Student: The target is a UTRA domain-containing protein from Gammaproteobacteria.

Target sequence: RQVLAFEVMPAPPAIASLLRIKIDERIYFSRRVRYVDGKPLMLEDSYMPVKLFRNLSLSHLEGSKFDYIEKECGIIISGNYETLPPVLADKQLARSMNVPEQTPLLRLTSLSYSDSGEFLNYSGMFRNASEYQVDYHLRGVQAQSPLA

Starting nanobody, numbered sequentially along the chain: QVQLQESGGGLVQAGGSLTLSCAVSGLNLSYAAGGWFRQAPGKEREFVAAIRWSSGSTYYTDSVKGRFTISRDNAKNTVFLQMNSLKPEDTAVYYCAAGYFVDDDLAYDEKYYHYWGQGTQVTVSS

The two are predicted to dock like this:
């Protein structure tokens, strides 16, 4: 993983609401890209509370941040809330992903939480839609009601 | 685009003085720190000094305390290292660096500095 940006900033209101922290509480913002076969596969923006992760460093972000959370911080990650809306690449995103503007991308959002209920990380991950497939097998407890 | 541009290196006699400067652009400095690392031939790069941009808090490696002074100019987004009483062991390539650290003890570790200059040579002759 290559880190394109790493900053400490006051939490924007939407991020503060998602992470259940106060407006202007400090967060780490990071932007990372993962390459496969020389192509940018994923671009990830991530927001993490500073108070939970006081020694987060660039080298942690070059590796697995979830290893940092679990192994170094000793926090058990209990789950994620995820969404997967489609987006079209604007000028900056297209440049970062090495695709034409308006290329369809998938934006996987993830909000991670601990076993004590603390929110740990909010991220948005952009992927080229042609490089990503999600398959579902949904099983019902009862089949949908037949009509009359 | 973050850029760090060093200047002020050169040759100086032992006991002399030199001022390094580093102009920083493209970075939000509100919670940032700027500083200096150095690398002598055949040695690992080591921390020299850092300053928190907003608070002005400073950090020094022990071997330069009392001889080097770090400062910043908010109007020019520039960090300065005033080096006095120079010794031959201060000879190194000096790198400007910028980063973010929460706790003061993290200031000395290059892992918390993401943005780096190209380096400027400082040579102290005996």
């Amino acid at each position: 993983r290559q880190v394109l940006a790493f900053e400490v900033m006051p939490a924007p209101p939407a991020i503060a609401s998602l992470l259940r922290i106060k407006i202007d509480e400090r967060i780490y913002f990071s932007r990372r890209v993962r390459y496969v076969d020389g192509k940018p596969l994923m671009l990830e923006d991530s927001y993490m509370p500073v108070k939970l992760f006081r020694n987060l460093s660039l080298s942690h972000l070059e590796g697995s941040k979830f290893d940092y959370i679990e192994k170094e911080c000793g926090i058990i990650i209990s789950g994620n809330y995820e969404t997967l809306p489609p987006v079209l690449a604007d000028k900056q995103l297209a440049r970062s992903m090495n695709v034409p503007e308006q290329t369809p991308l998938l934006r996987l959002t993830s909000l991670s939480y601990s076993d004590s209920g603390e929110f740990l990380n909010y991220s948005g991950m952009f992927r080229n839609a042609s490089e990503y497939q999600v398959d579902y097998h949904l099983r019902g407890v009862q089949a949908q009601s037949p009509l009359a | 685009q973050v850029q760090l541009q060093e200047s002020g290196g050169g040759l100086v006699q032992a006991g002399g003085s030199l001022t390094l400067s580093c102009a920083v652009s493209g970075l939000n400095l509100s919670y940032a720190a700027g500083g200096w690392f150095r690398q002598a031939p055949g040695k690992e790069r080591e921390f020299v000094a850092a300053i928190r941009w907003s608070s002005g808090s400073t950090y020094y490696t022990d071997s330069v305390k009392g001889r080097f002074t770090i400062s910043r100019d908010n109007a020019k987004n520039t960090v300065f290292l005033q080096m006095n009483s120079l010794k031959p062991e201060d000879t190194a390539v000096y790198y400007c660096a910028a980063g973010y650290f929460v706790d003061d003890d993290l200031a000395y570790d290059e892992k918390y500095y993401h943005y780096w200059g190209q380096g400027t040579q400082v040579t102290v002759s005996s």

Tutor: All the structures and changes in binding here are computed predictions, not measurements.

Student: The first round makes K111N in the binder's CDR3 loop. What happens?

Tutor: Computed binding goes up sharply. The lysine only grazes the target's S57, L58 and S59. The asparagine hydrogen-bonds to S59, and its backbone forms a hydrogen bond with the backbone of L58. Nearby, the binder's H114 gains contact with target A5. A shorter, uncharged side chain probably lets the loop settle close enough for the backbones to pair. This design becomes the incumbent, the best so far.

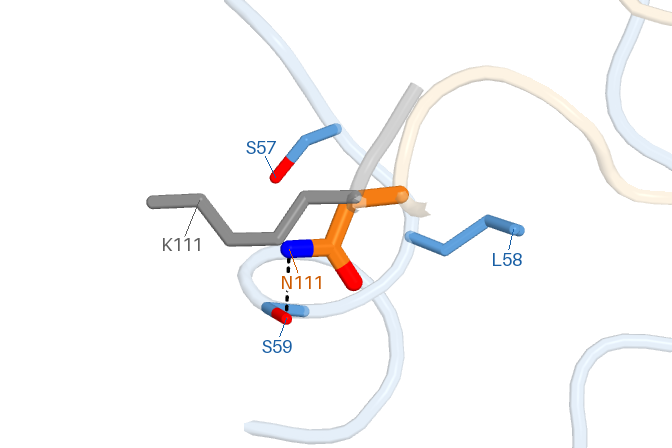
K111N beside target S57, L58 and S59, with the old side chain gray, the new one orange and the target's residues blue. Each close-up shows one of several predicted models, with close polar atoms joined by dashes; the text follows the consensus of the predictions, so the two can differ.

Student: With N111 in place, what does Y112K do next door?

Tutor: It is predicted to be very harmful. The tyrosine lies along the target loop of N55, L56 and S57 and hydrogen-bonds to the backbone of N55. With lysine, no reliable pose emerges. A flexible, charged chain presumably cannot supply the ring's broad surface or hold a bonding group in the same spot.

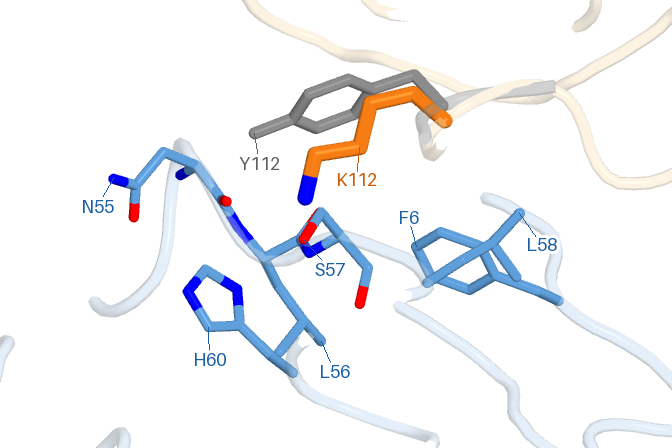
Y112K overlaid on the incumbent's pose, near target F6, N55 to L58 and H60.

Student: And Y112W, which keeps an aromatic ring?

Tutor: Computed binding again goes down steeply, and the binder cannot be placed with confidence. Tryptophan is bulkier and has no hydroxyl, so the target loop around N55 seems to need tyrosine's particular size and hydrogen bonding. Y112 stays.

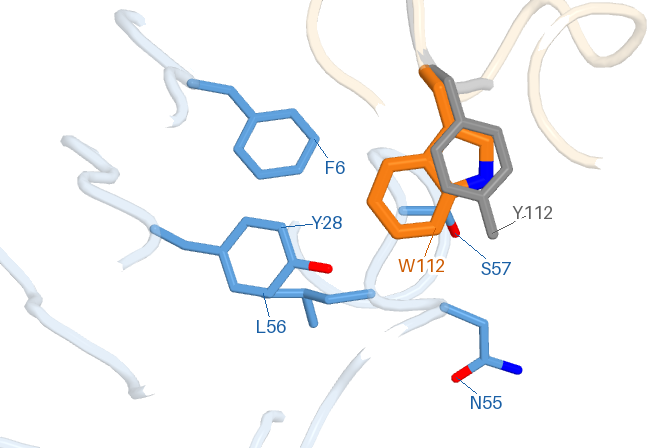
Y112W overlaid on the incumbent's pose, with target F6, Y28 and N55 to S57.

Student: What about Y100K, earlier in CDR3?

Tutor: That replacement is predicted to be strongly harmful. Y100 rests against F6, E7 and V8 on a target strand. Lysine could in principle pair with E7, but the variant has no trustworthy pose. I infer that covering the strand with a ring matters more here than offering an opposite charge.

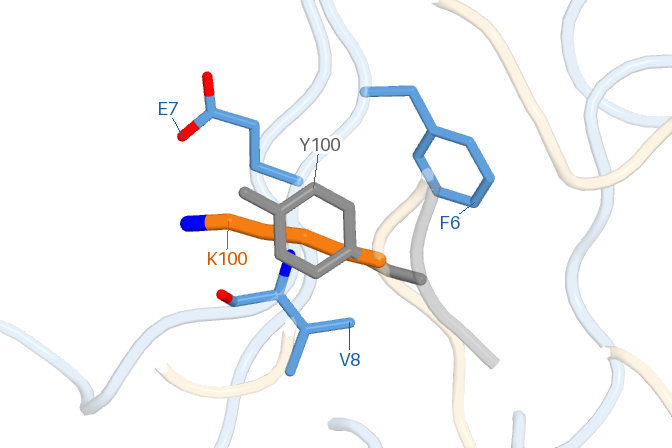
Y100K on the incumbent's pose, beside target F6, E7 and V8.

Student: How does H114P fare, toward the end of CDR3?

Tutor: Computed binding goes up, and P114 joins N111 in the incumbent. The histidine hydrogen-bonds to the backbone of target V3 and L4 and touches both, along with A5, F6 and L58. Proline keeps only the hydrophobic contacts with F6 and L58, so the contacts do not explain the gain. Its ring may stiffen the loop in a useful shape.

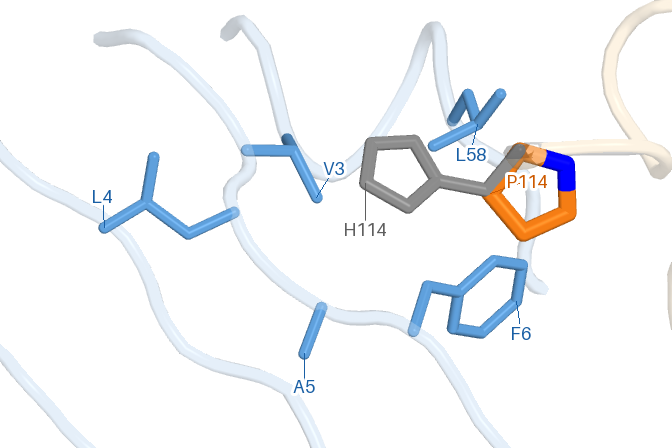
H114P among target V3 to F6 and L58.

Student: The next round combines Y100F+D103G, both in CDR3. What is the result?

Tutor: Together they are predicted to be very harmful, and neither is kept. In the incumbent, Y100 touches target E7 and V8, while D103 forms a salt bridge with target R54. The variant yields no dependable pose. Phenylalanine removes only a hydroxyl, whereas glycine removes a charge and loosens the backbone, but this round alone cannot divide the blame.

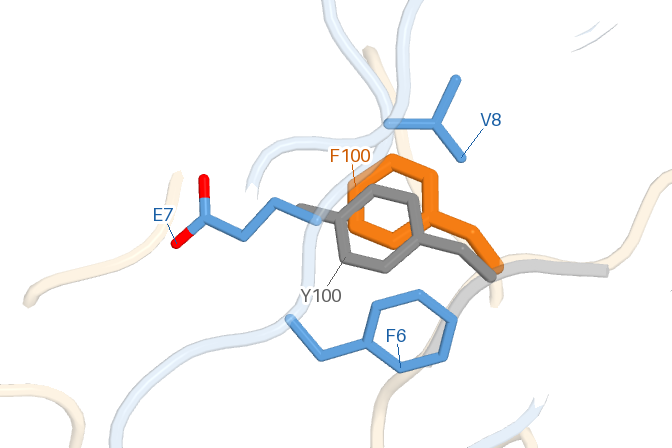
Y100F overlaid on the incumbent's pose, next to target F6, E7 and V8.

Student: What about Y100F+P114R?

Tutor: This pair is predicted to be helpful. F100 lies against target F6 as well as E7 and V8. R114 keeps proline's contacts with target F6 and L58, and also reaches V3 and L4, hydrogen-bonding to their backbone. Arginine plausibly suits the site because its stem can lie on hydrophobic residues while its tip donates hydrogen bonds. Neither replacement can take the credit alone, and the incumbent now carries F100, N111 and R114. Since F100 is tolerated here, D103G becomes the likelier cause of the previous loss.

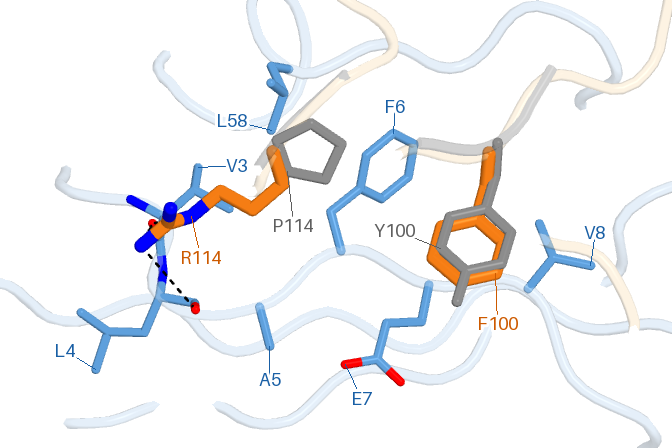
P114R and Y100F along target V3 to V8, with L58.

Student: Moving to the binder's CDR1, what does L27N do?

Tutor: It sends computed binding far down. The leucine leans on target E7, and with asparagine the binder has no convincing placement. One modest contact hardly explains so large a loss. Leucine may also support the shape of CDR1 through hydrophobic packing that a polar amide cannot provide. L27 stays.

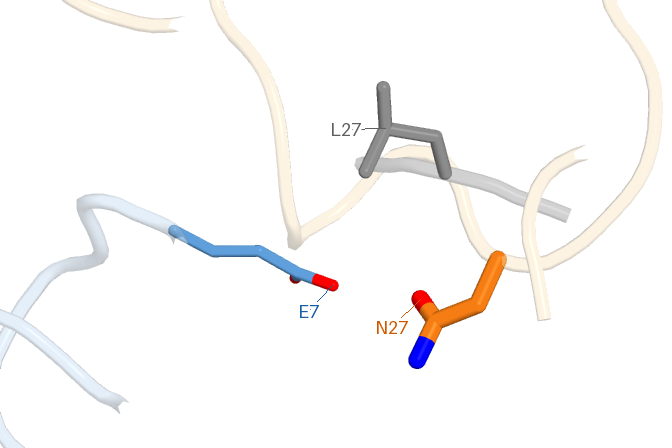
L27N on the incumbent's pose, beside target E7.

Student: And Y115T, at the end of CDR3?

Tutor: Computed binding goes down a long way. Y115 hydrogen-bonds to the backbone of target F6, and both touches and hydrogen-bonds to E7. The threonine variant gives no reliable pose. It still has a hydroxyl, but probably on too short a side chain to reach those partners.

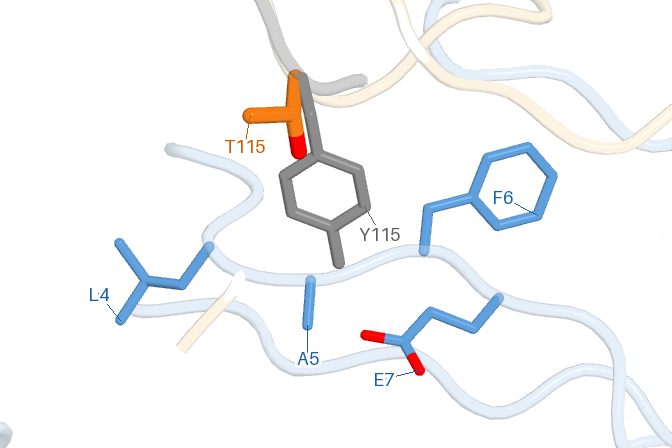
Y115T overlaid on the incumbent's pose, facing target L4 to E7.

Student: What comes of Y31T+F100L, with one replacement in CDR1 and one in CDR3?

Tutor: The combination is predicted to be severely harmful. Y31 spreads across target V8, M9, P10 and R26, and F100 covers the adjoining stretch from F6 to V8. With both rings gone, the pose is uncertain. Smaller side chains may leave this strand poorly covered, though either replacement could be responsible.

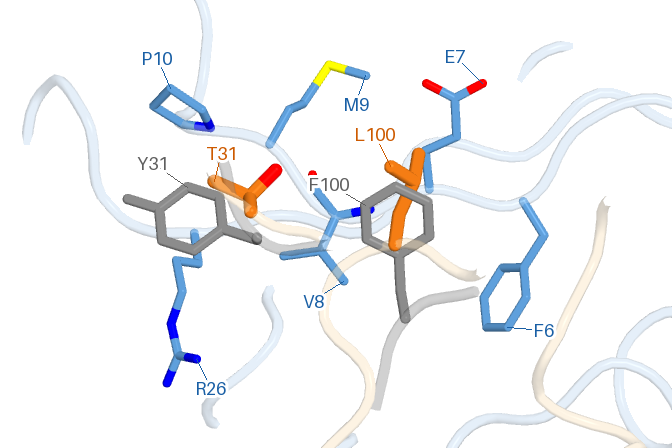
Y31T and F100L on the incumbent's pose, along target F6 to P10 and R26.

Student: How about Y31N+R114F?

Tutor: Computed binding goes down heavily, so the incumbent stands. There is no credible pose from which to read new contacts. Asparagine offers less surface to the target patch around P10, and phenylalanine cannot make arginine's hydrogen bonds to the backbone of target V3 and L4. Both are plausible costs, and this round does not separate them.

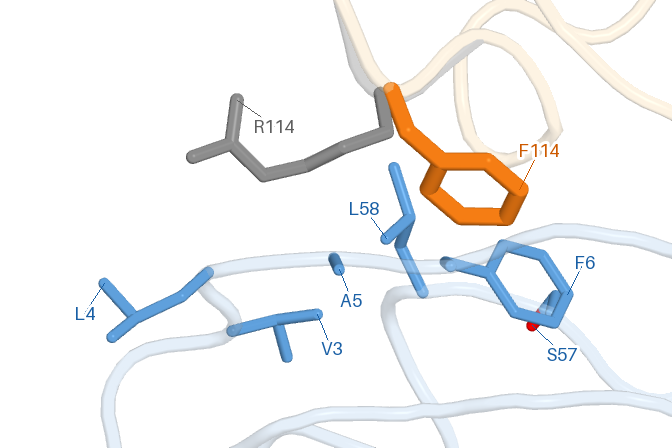
R114F overlaid on the incumbent's pose, near target V3 to F6, S57 and L58.

Student: What happens with L27N+L106E?

Tutor: It is predicted to be very harmful. L27 touches target E7, and L106, in CDR3, rests on target N55, but the variant cannot be positioned with any certainty. L27N already causes a large loss by itself, so we learn little about whether position 106 accepts a charged glutamate.

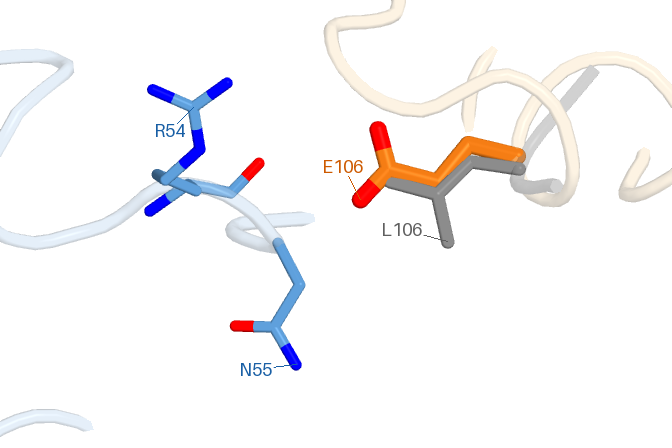
L106E on the incumbent's pose, beside target R54 and N55.

Student: Back at binder position 115, what does Y115L do?

Tutor: Computed binding goes down sharply, with no dependable pose. Leucine supplies hydrophobic bulk, but its side chain cannot hydrogen-bond to target E7 or the backbone of F6. Taken with the threonine result, this suggests that the site needs tyrosine's combination of ring, reach and polar tip.

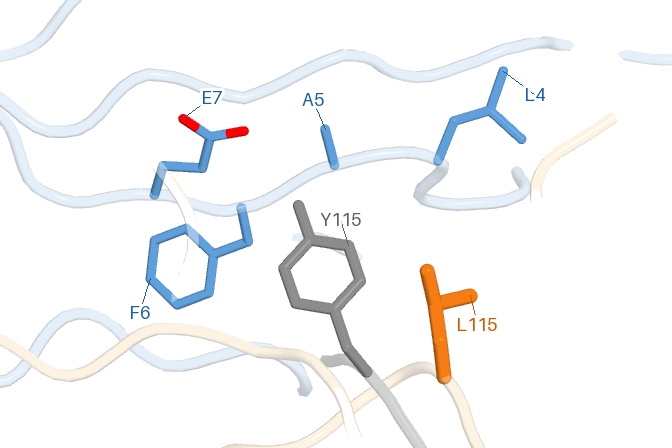
Y115L next to target L4, A5, F6 and E7.

Student: And the two glutamates of Y31E+D103E?

Tutor: They are predicted to be harmless, leaving computed binding about level, and the incumbent is retained. E31 still touches target V8 and R26, loses M9 and P10, and gains a salt bridge with R26. E103 preserves the salt bridge with target R54 and also lies against that residue. Elsewhere, the binder's F100 loses contact with target F6, and Y115 loses its hydrogen bond to the F6 backbone. The gains and losses may roughly cancel. At least in this pairing, position 31 can do without a ring.

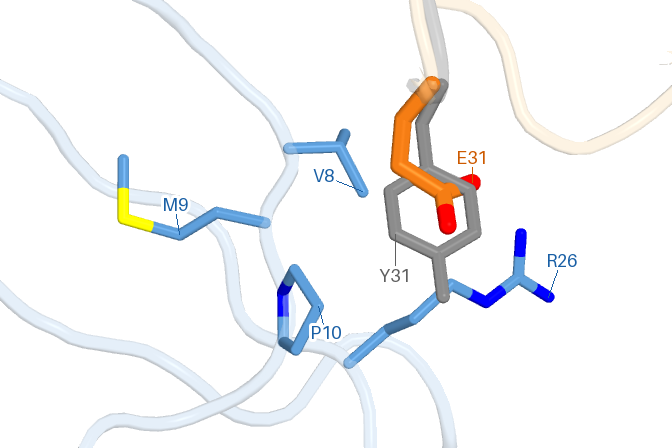
Y31E among target V8, M9, P10 and R26.

Student: What does R114Y do on its own?

Tutor: That replacement is predicted to be highly harmful. Of arginine's target partners, V3, L4, F6 and L58, tyrosine keeps only L58, and the backbone hydrogen bonds disappear. The binder's neighbouring Y115 also loses its hydrogen bond and packing with target E7. A large, rigid ring seems to fit badly here and to disturb the residue beside it.

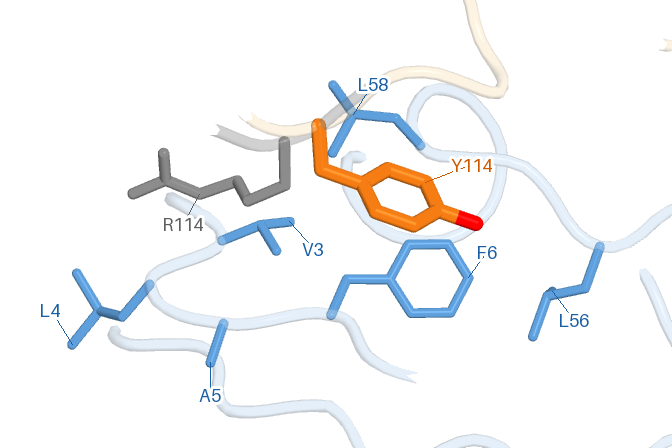
R114Y with target V3 to F6, L56 and L58.

Student: How does L27I+Y115R turn out?

Tutor: Computed binding goes far down. Both original residues touch target E7, and Y115 also hydrogen-bonds to it and to the F6 backbone. Arginine might be expected to pair with E7, yet no reliable pose appears. The other results at position 115 make Y115R the natural suspect, although isoleucine's different branching could also matter.

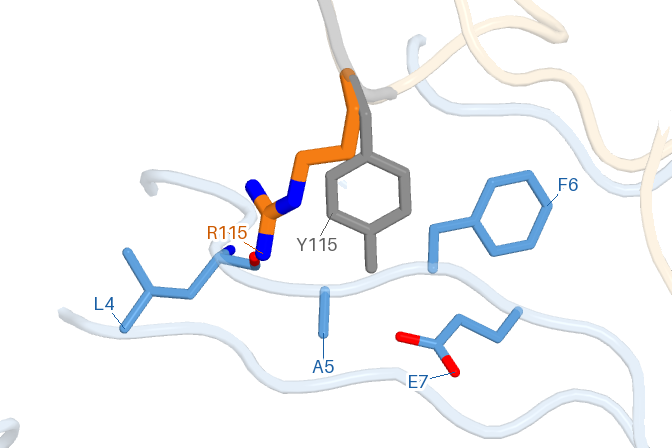
Y115R overlaid on the incumbent's pose, beside target L4 to E7.

Student: And Y115K, with L27 left alone?

Tutor: It too is predicted to be very harmful, and the binder's placement is unresolved. Here the loss belongs to position 115 alone. A positive charge near target E7 apparently cannot stand in for tyrosine's packing and its hydrogen bonds to E7 and the F6 backbone.

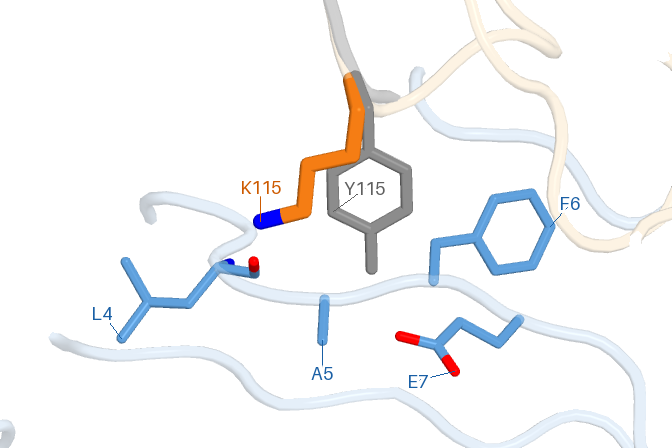
Y115K on the incumbent's pose, facing target L4 to E7.

Student: What about R114V?

Tutor: Computed binding goes down, though less than with tyrosine. Valine keeps the hydrophobic contacts with target F6 and L58 but loses the packing and backbone hydrogen bonds at V3 and L4. It touches the same residues as proline, which suggests that compact side chains can occupy this spot while arginine's reach adds something more. R114 stays.

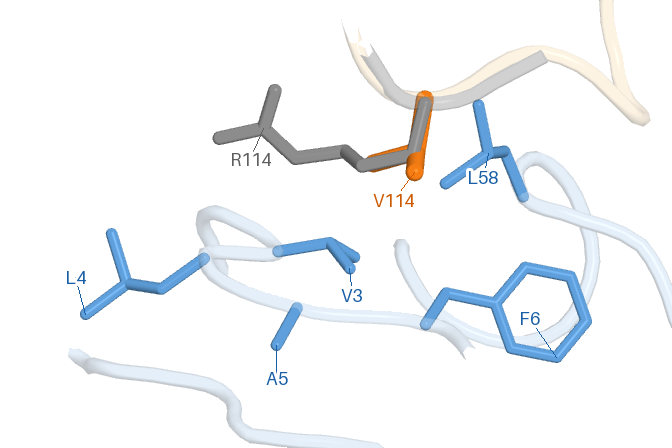
R114V among target V3 to F6 and L58.

Student: Which design is best overall?

Tutor: It is the incumbent carrying Y100F+K111N+H114R relative to the start. Its computed binding is far above that of the starting nanobody, and its interface is predicted with confidence.

Final sequence: QVQLQESGGGLVQAGGSLTLSCAVSGLNLSYAAGGWFRQAPGKEREFVAAIRWSSGSTYYTDSVKGRFTISRDNAKNTVFLQMNSLKPEDTAVYYCAAGFFVDDDLAYDENYYRYWGQGTQVTVSS

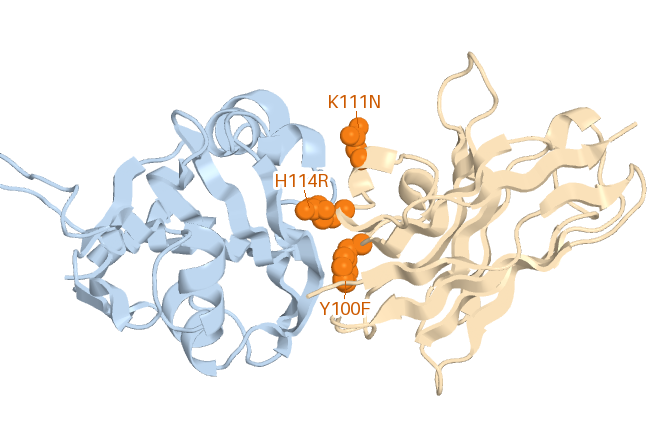
The whole final complex, with the target pale blue, the binder pale orange and the side chains changed by Y100F+K111N+H114R as orange spheres.

Student: So what does this target want from a binder?

Tutor: The predictions favor a binder that holds two neighbouring regions, mostly through CDR3. One is the target strand from V3 to P10, which offers both packing surface and backbone hydrogen bonds. There they favor tyrosine at binder position 115, an aromatic ring at 100, and arginine at 114, reaching the backbone of V3 and L4 while lying against F6 and L58. Proline is also workable at 114, and arginine's advantage over it is seen only together with Y100F. CDR1 adds leucine at 27 and tyrosine at 31, where a glutamate paired with target R26 does about as well when D103E accompanies it.

The other region runs from target R54 to S59. Here the predictions favor asparagine at binder position 111, the clearest single gain, and tyrosine at 112. They probably also favor an acidic residue at 103, facing R54. The binder's V102 touches target V50 and R54, its L106 touches N55, and its framework Q1 hydrogen-bonds to Q92, but no round isolates their contributions.

The predictions argue against lysine at 100, 111, 112 or 115, tryptophan at 112, threonine or leucine at 115, asparagine at 27, and tyrosine or, less severely, valine at 114. Above all, they favor keeping the rings at 100, 112 and 115, even where a nearby target glutamate makes a positive charge look attractive.